Researcher: The target is a bacterial molybdopterin synthase sulfur carrier subunit: MAIVFIPYVLRKYCDNKSIVEINASNLGELIENLKKLYPGTKAHIIEDGAIKPGVAAVVNHTTTTKGLLEKIDQDSEIHFINAVSGGIS

The starting antibody Fv is: VH: EVQLVESGGGLVQPGGSLRLSCAASGFNFSDSVIHWVRQAPGKGLEWVASIDPDAGVASYADSVKGRFTISADTSKNTAYLQMNSLRAEDTAVYYCARNQAYRLGDNYISEGLFDYWGQGTLVTVSS VL: DIQMTQSPSSLSASVGDRVTITCRASQSIRDRLAWYQQKPGKAPKLLIYSASILQSGVPSRFSGSRSGTDFTLTISSLQPEDFATYYCQQYLKEPPTFGQGTKVEIK

Here is the predicted structure of the unmutated complex.
């Protein structure tokens, strides 16, 4: 199963887990399956059918270029982070 | 120069309280996760607690939940460990340590390993 | 919690010896394994992260490897300053957990 690293701000929605294992074939499915396990998580990641402004999704060390269509497999590692630190000093 | 300096250790009776400080310098404190890791005399290392100062979110080892509180004051670049209801098994050198963060493309990833440690402060819980 | 089992608990070696220390995780931790060196009265020092990546400033005689859940720290030619206690640590999952340590002593 792919591994999702839970940022500190989302831990309260995930039973304080630091990681969650998810089966998914793409990032969109991964986020829906995360919501099914831990209600409330999707609203902090998705806005208007896309990744929220100010959130970066990192898949296997690369910021996604395909958004929710980004491919996921059982070796994938996913982070959701605040994107502003990468663009503003 | 990254520095972490612990203070506040000492001798305390069982059931007593003690507050440790970790003064940080040489890095962006509010963007860093700070941990407390302890080592009983002649024993190995045990993670105690962590805090993300920016998020204001803390985590605790089961052995200290309900008794210890980690906090941070970003205006002073200082983390604290309030230790209540102390027990003999809490006797240890207490280190504060920083999460390693690394650049991944245009983003930074924090991981739960410790690239800088303070010198430690000894807490002895004894009658 | 993920248990980290380290072996041996201690070893005696001479300067110039090849030293190997192993650490086993109780479940998969992928490559999220760190090695620390601790000298008496000092804080631990990070040597290796991601199972095999040397921390900046660490001599190249230190190396790390992974086979499944088994991890190895190797010192290719032991130096006088390498006599210390070594710890592995997993950092995939909270709580981060450490092996019990391996004391490397002069023979």
């Amino acid at each position: 199963m792919a591994i999702v690293f839970i940022p500190y701000v989302l831990r309260k929605y995930c039973d304080n887990k630091s990681i969650v294992e998810i089966n998914a074939s793409n990032l969109g499915e991964l986020i829906e399956n995360l919501k099914k396990l831990y209600p409330g998580t999707k609203a902090h990641i998705i806005e208007d059918g896309a990744i929220k402004p100010g959130v970066a999704a990192v898949v296997n060390h690369t910021t996604t270029t395909k958004g929710l269509l980004e491919k996921i497999d059982q070796d994938s590692e996913i982070h959701f982070i605040n994107a502003v630190s990468g663009g503003i000093s | 120069e990254v520095q972490l300096v612990e203070s506040g250790g000492g001798l305390v009776q069982p059931g007593g309280s003690l507050r440790l400080s970790c003064a940080a310098s040489g890095f962006n404190f509010s963007d860093s996760v700070i941990h407390w890791v302890r080592q009983a005399p002649g024993k190995g290392l045990e993670w105690v607690a962590s805090i993300d100062p920016d998020a204001g979110v803390a985590s605790y080892a089961d052995s200290v939940k309900g008794r210890f509180t980690i906090s941070a004051d970003t205006s002073k670049n200082t983390a604290y460990l309030q230790m209540n209801s102390l027990r003999a098994e809490d006797t240890a050198v207490y280190y504060c340590a920083r999460n390693q963060a690394y650049r991944l493309g245009d983003n930074y990833i924090s991981e739960g390993l410790f690239d800088y440690w303070g010198q430690g402060t000894l807490v002895t819980v004894s009658s | 919690d993920i248990q980290m089992t380290q072996s041996p608990s201690s070893l005696s070696a001479s300067v110039g010896d090849r030293v190997t220390i192993t650490c086993r995780a109780s479940q998969s931790i992928r490559d999220r394994l760190a090695w620390y060196q601790q000298k008496p009265g000092k804080a631990p020092k990070l040597l290796i992260y991601s199972a095999s990546i040397l921390q900046s400033g660490v001599p190249s005689r230190f190396s790390g490897s992974r086979s499944g859940t088994d991890f190895t720290l190797t010192i290719s030619s032991l130096q006088p300053e390498d006599f210390a206690t070594y710890y592995c640590q997993q950092y995939l999952k909270e709580p981060p957990t450490f092996g019990q340590g391996t004391k490397v002593e002069i023979k």

Where do they meet?

Modeller: Heavy V33, S50, D52 and V57 surround the target's helical Y8, while CDR-H3 reaches target V58, H61, T63, H79 and I81. Light R30 and R32 form salt bridges with target E77, light L92 covers the target's strand residues I3, F5 and I19, and light E94 pairs with target R11. Numbering is sequential along each chain. All structures and binding outcomes here are computed predictions, not measurements.

Researcher: Can heavy D52S with light L92P and K93H be regarded as beneficial for engaging the target?

Modeller: No, it is predicted to be strongly detrimental. No reliable pose emerges. Originally, heavy D52 touches target Y8 and both light residues touch target I19. Proline may remove leucine's hydrophobic cover and distort CDR-L3, but its effect is not isolated.

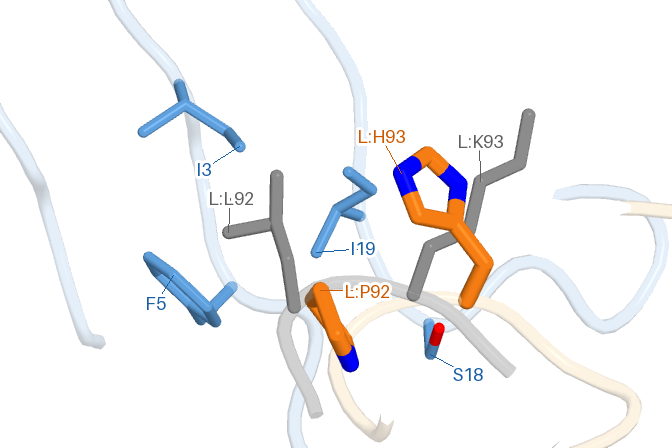
Light L92P and K93H are shown with old side chains gray, new ones orange, and target I3, F5, S18 and I19 blue. The close-ups each come from a single predicted structure, whose polar contacts are dashed; some don't hold up in repeat predictions, and the text doesn't count them.

Researcher: Would heavy D52V with light R30Y and L92M be a gain or a loss?

Modeller: A predicted loss. Light R30 hydrogen-bonds to the backbone of target M1, Q74, D75 and S76; tyrosine instead meets target I19 and E21. The pose moves, both salt bridges to target E77 disappear, and light M92 leaves target I3 and F5 for K17 and S18. Heavy V52 still touches target Y8.

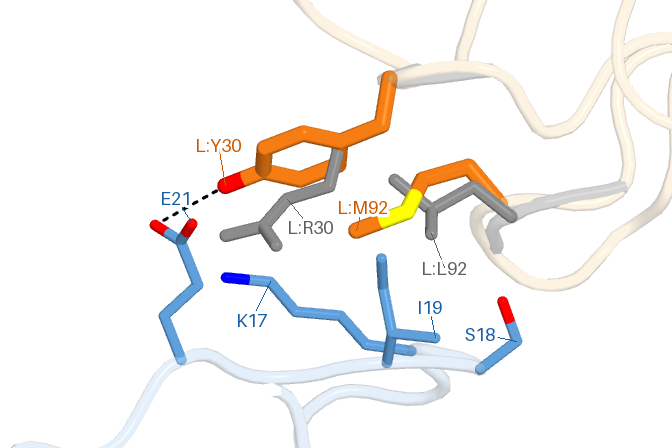
Light R30Y and L92M appear near target K17, S18, I19 and E21, with the old binder laid onto the new pose.

Researcher: Does heavy V57N, Y108K and I109V hurt or help?

Modeller: It hurts predicted binding. Heavy N57 keeps target Y8, but heavy K108 and the shorter V109 both lose target I81, suggesting thinner hydrophobic cover. The binder also shifts, breaking heavy N107's hydrogen bond to target T63.

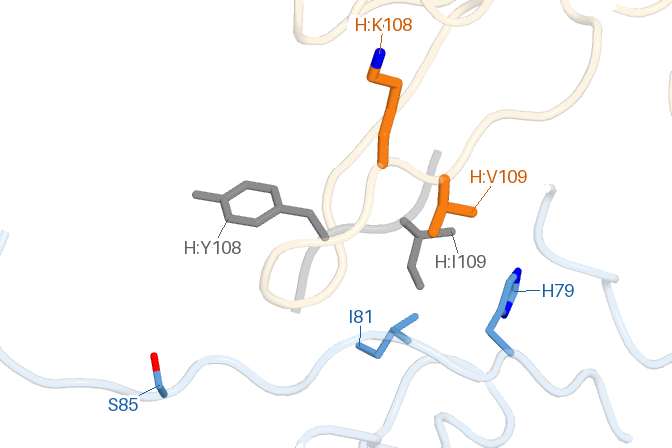
Heavy I109V and Y108K appear with target H79, I81 and S85.

Researcher: Would one anticipate heavy D52S alone binding less well than the incumbent, still our starting design?

Modeller: No, comparable binding is anticipated. Serine rests against target Y8 as aspartate does, so the charge seems dispensable. The mutation is not kept.

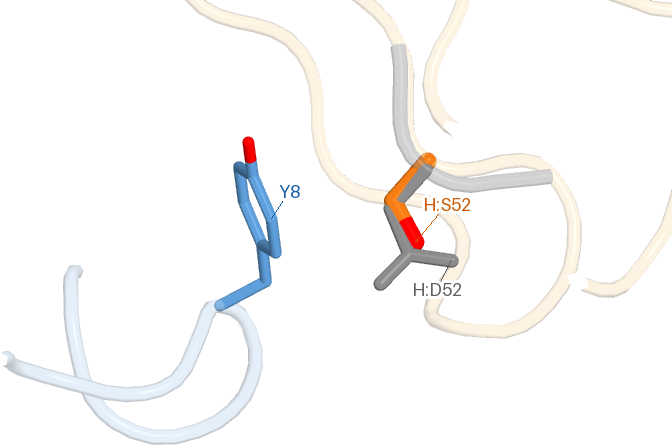
Heavy D52S is shown beside target Y8.

Researcher: Can light R32H be considered beneficial?

Modeller: Yes, it is predicted to be beneficial, and becomes the incumbent. Histidine trades the salt bridge to target E77 for a hydrogen bond and lies against target F5 and E77. A compact ring may fit this strand surface better. Heavy L104 and I109 also gain target T62 and V58, respectively.

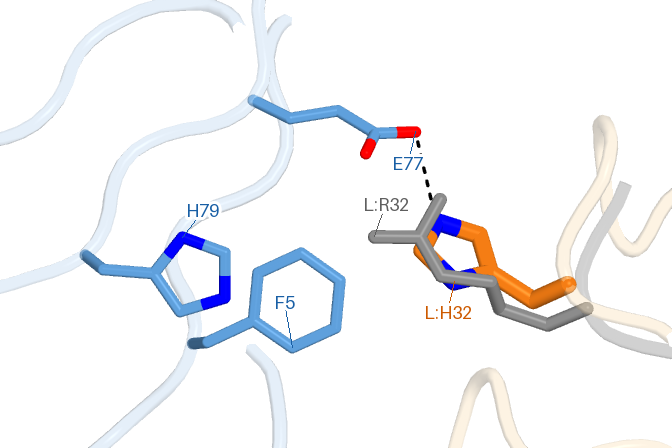
Light R32H appears with target F5, E77 and H79.

Researcher: Would heavy N107F with light R30M and K93R be a gain or a loss?

Modeller: A large predicted loss, leaving no dependable pose. Methionine cannot reproduce light R30's salt bridge and hydrogen bonds, a plausible cause, though heavy F107 might also crowd target I81.

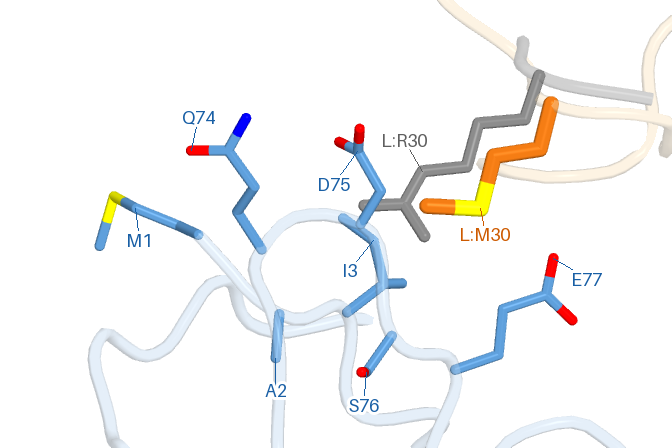
Light R30M appears with target M1 to I3 and Q74 to E77.

Researcher: Say whether heavy D54S and N107G with light K93R hurts or helps.

Modeller: It helps, by prediction, and all three join the incumbent. Light R93 keeps target I19 and adds a salt bridge to target E21. Heavy G107 only grazes target I81, where asparagine packs, and heavy S54 loses a faint contact with target N82. The new charge pair could explain the gain, as could a more flexible loop.

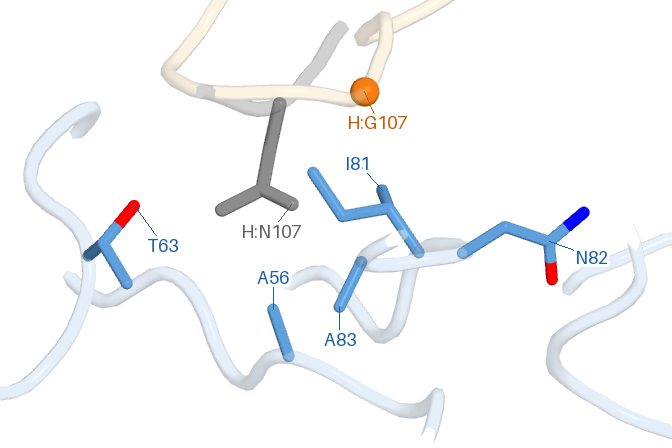
Heavy N107G appears with target A56, T63, I81, N82 and A83.

Researcher: Would one expect heavy G107N with light H32R and R93K to bind less well than the incumbent?

Modeller: Yes, weaker binding is expected. These reversions restore packing on target I81 and a salt bridge to target E77, but surrender histidine's contact with target F5 and the bridge to target E21. Only heavy D54S remains, so it alone cannot deliver the accumulated gain.

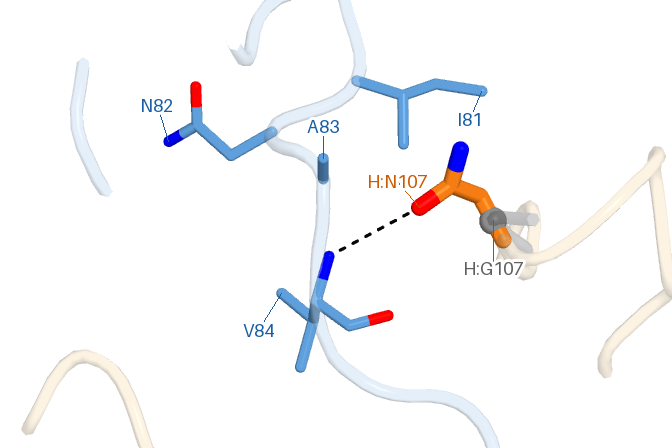
Heavy G107N is shown with target I81, N82, A83 and V84.

Researcher: Can heavy A55V be regarded as beneficial?

Modeller: No, it is predicted to be inconsequential. Alanine brushes target Y8 and V9, and valine settles against target V9, but that added contact apparently counts for little here. The incumbent stays.

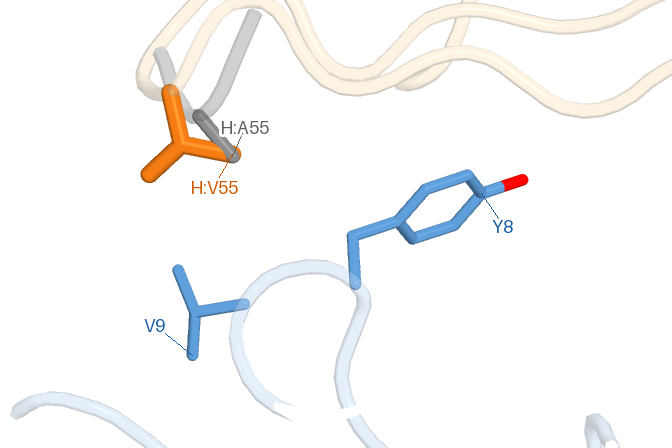
Heavy A55V appears beside target Y8 and V9.

Researcher: Would heavy L104N with light H32D and L92W be a gain or a loss?

Modeller: A large predicted loss, without a trustworthy pose. Each mutation is suspect: heavy N104 puts a polar group where leucine covers target V58, light D32 may repel target E77, and light W92 may be too bulky for target I3, F5 and I19.

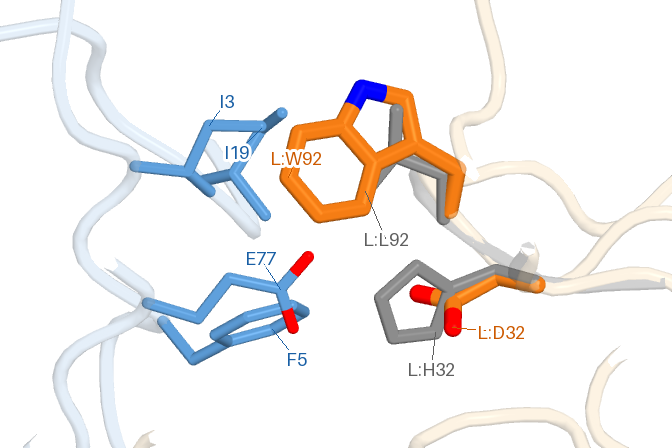
Light L92W and H32D, laid onto the earlier design's pose, appear with target I3, F5, I19 and E77.

Researcher: Does combining heavy D52S, A55V and S110P hurt or help?

Modeller: It helps predicted binding, giving a new incumbent. Heavy S52 keeps target Y8, heavy V55 packs against target Y8 and V9, and heavy P110 newly skims that tyrosine, although its hydrogen bonds to heavy S50 and light E94 disappear. The first two mutations are neutral singly in earlier designs, so proline may be shaping CDR-H3, or the mutations may cooperate.

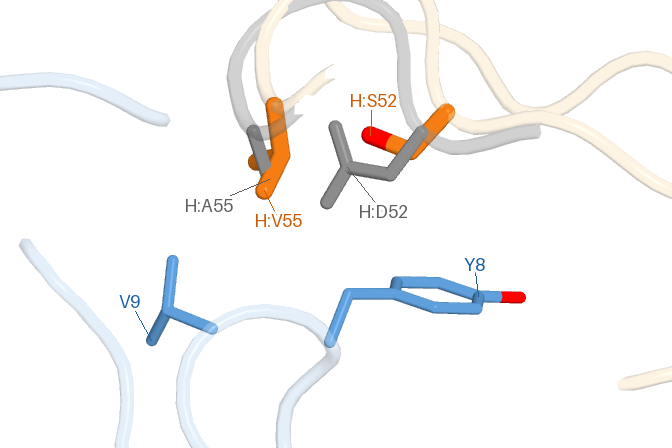
Heavy A55V and D52S appear with target Y8 and V9.

Researcher: Would one anticipate weaker binding from heavy D31Q and S59P with light E94D?

Modeller: Yes, weaker binding is anticipated. Light D94 hydrogen-bonds to target S18 but loses the salt bridge to target R11, probably because aspartate is shorter. Neither new heavy residue holds a target contact, though proline could disturb the backbone.

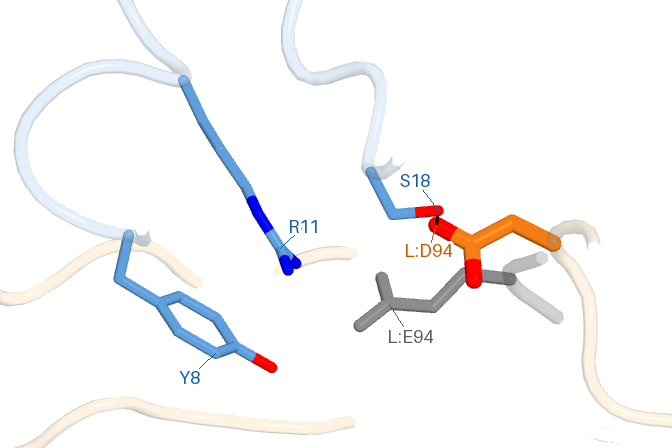
Light E94D is shown with target Y8, R11 and S18.

Researcher: Can heavy V55K and D106H with light H32K be considered beneficial?

Modeller: No, it is predicted to be detrimental. Heavy K55 loses target Y8, and heavy H106 exchanges target A83 for S85. Light K32 bridges to target E77 without histidine's packing, while light D31 now sits near that same acid and may repel it.

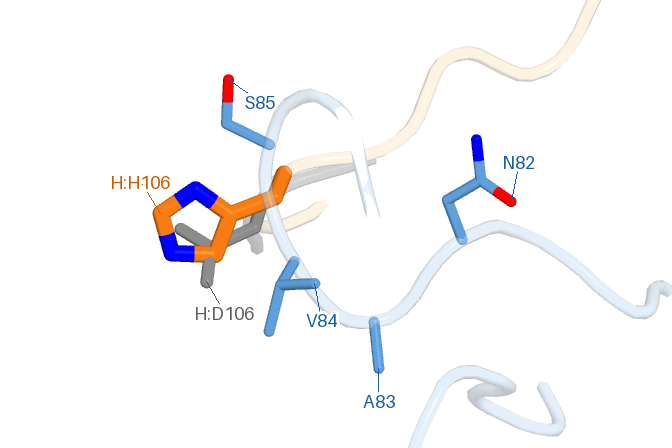
Heavy D106H appears with target N82, A83, V84 and S85.

Researcher: Would heavy Y102E and G107D with light H32F be a gain or a loss?

Modeller: A large predicted loss; the variant finds no convincing pose. In the incumbent, heavy Y102 and light H32 each combine packing with a hydrogen bond, to target H61 and E77 respectively. Glutamate lacks the ring and phenylalanine the polar group, while heavy D107 may bring charge against hydrophobic target I81.

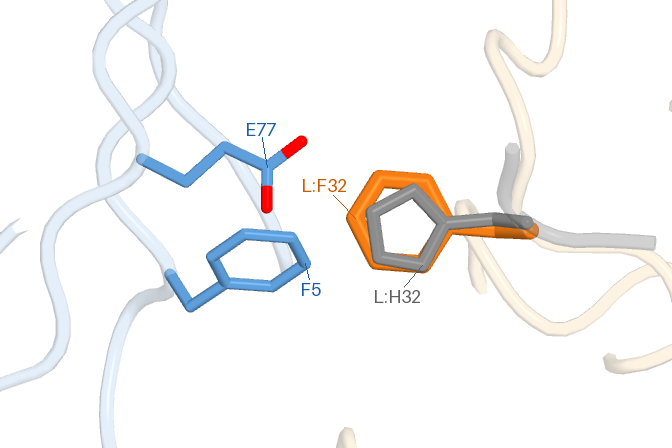
Light H32F is shown with target F5 and E77.

Researcher: Say whether heavy V57M and A101P with light E94T hurts or helps.

Modeller: It hurts predicted binding greatly. Light T94 loses target R11, which heavy E111 takes up in an altered pose. Heavy M57 keeps target Y8 and heavy P101 makes no lasting contact, but heavy L104 and I109 both leave target V58. The new contacts apparently cannot compensate.

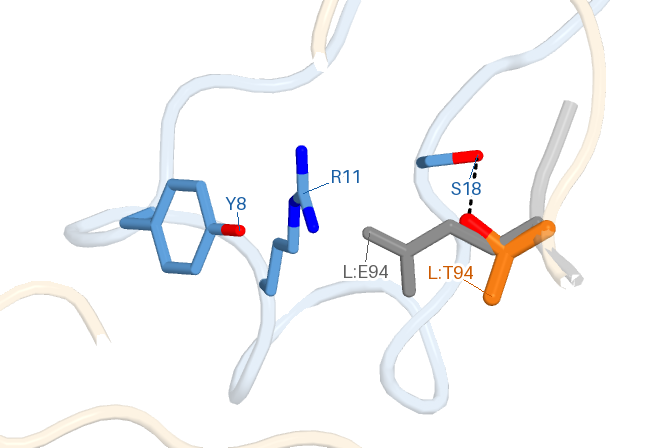
Light E94T appears with target Y8, R11 and S18.

Researcher: Would one expect heavy L113V to bind less well than the incumbent?

Modeller: Yes, weaker binding is expected. Neither side chain steadily touches the target, yet the binder moves: heavy I109 leaves target V58 and H79, and light E94 loses a hydrogen bond to target S18. Leucine may support CDR-H3 from behind.

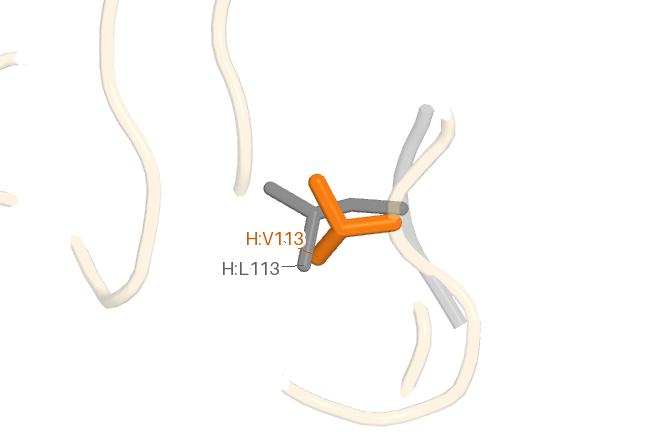
Heavy L113V is shown with no target residue close enough to draw.

Researcher: Can heavy R103L be regarded as beneficial?

Modeller: No, it is predicted to be detrimental. Neither residue has a persistent target contact, so the contacts do not explain this.

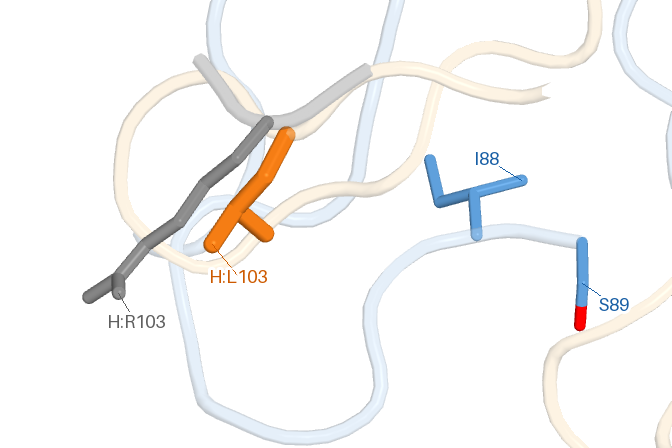
Heavy R103L appears with target I88 and S89.

Researcher: Which design comes out best overall?

Modeller: The one carrying heavy D52S, D54S, A55V, N107G and S110P with light R32H and K93R. Its interface is confidently modelled, and its predicted binding is far better than the start's: VH: EVQLVESGGGLVQPGGSLRLSCAASGFNFSDSVIHWVRQAPGKGLEWVASISPSVGVASYADSVKGRFTISADTSKNTAYLQMNSLRAEDTAVYYCARNQAYRLGDGYIPEGLFDYWGQGTLVTVSS VL: DIQMTQSPSSLSASVGDRVTITCRASQSIRDHLAWYQQKPGKAPKLLIYSASILQSGVPSRFSGSRSGTDFTLTISSLQPEDFATYYCQQYLREPPTFGQGTKVEIK

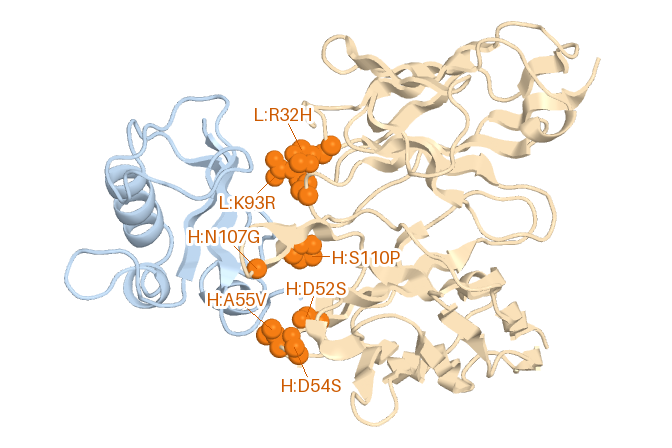
The final complex shows the target pale blue, the binder pale orange, and side chains differing from the start as orange spheres.

Researcher: What does this target want from a binder?

Modeller: The predictions favor light R30 for target E77 and the nearby backbone, light L92 on the hydrophobic strands, and long charged side chains at light 93 and 94, positive for target E21 and negative for target R11. At light 32 they favor histidine, which both packs and hydrogen-bonds and is the only gain isolated by a single mutation. In the heavy chain, they favor compact V33, S52, V55 and V57 around target Y8, a polar aromatic at 102 for target H61, and aliphatic residues at 104 and 109 over target V58.

They disfavor variants that replace light R30 or L92, shorten light E94, or put phenylalanine or aspartate at heavy 107, though that evidence comes from combined mutations. They also favor keeping heavy R103 and L113, even though neither steadily touches the target.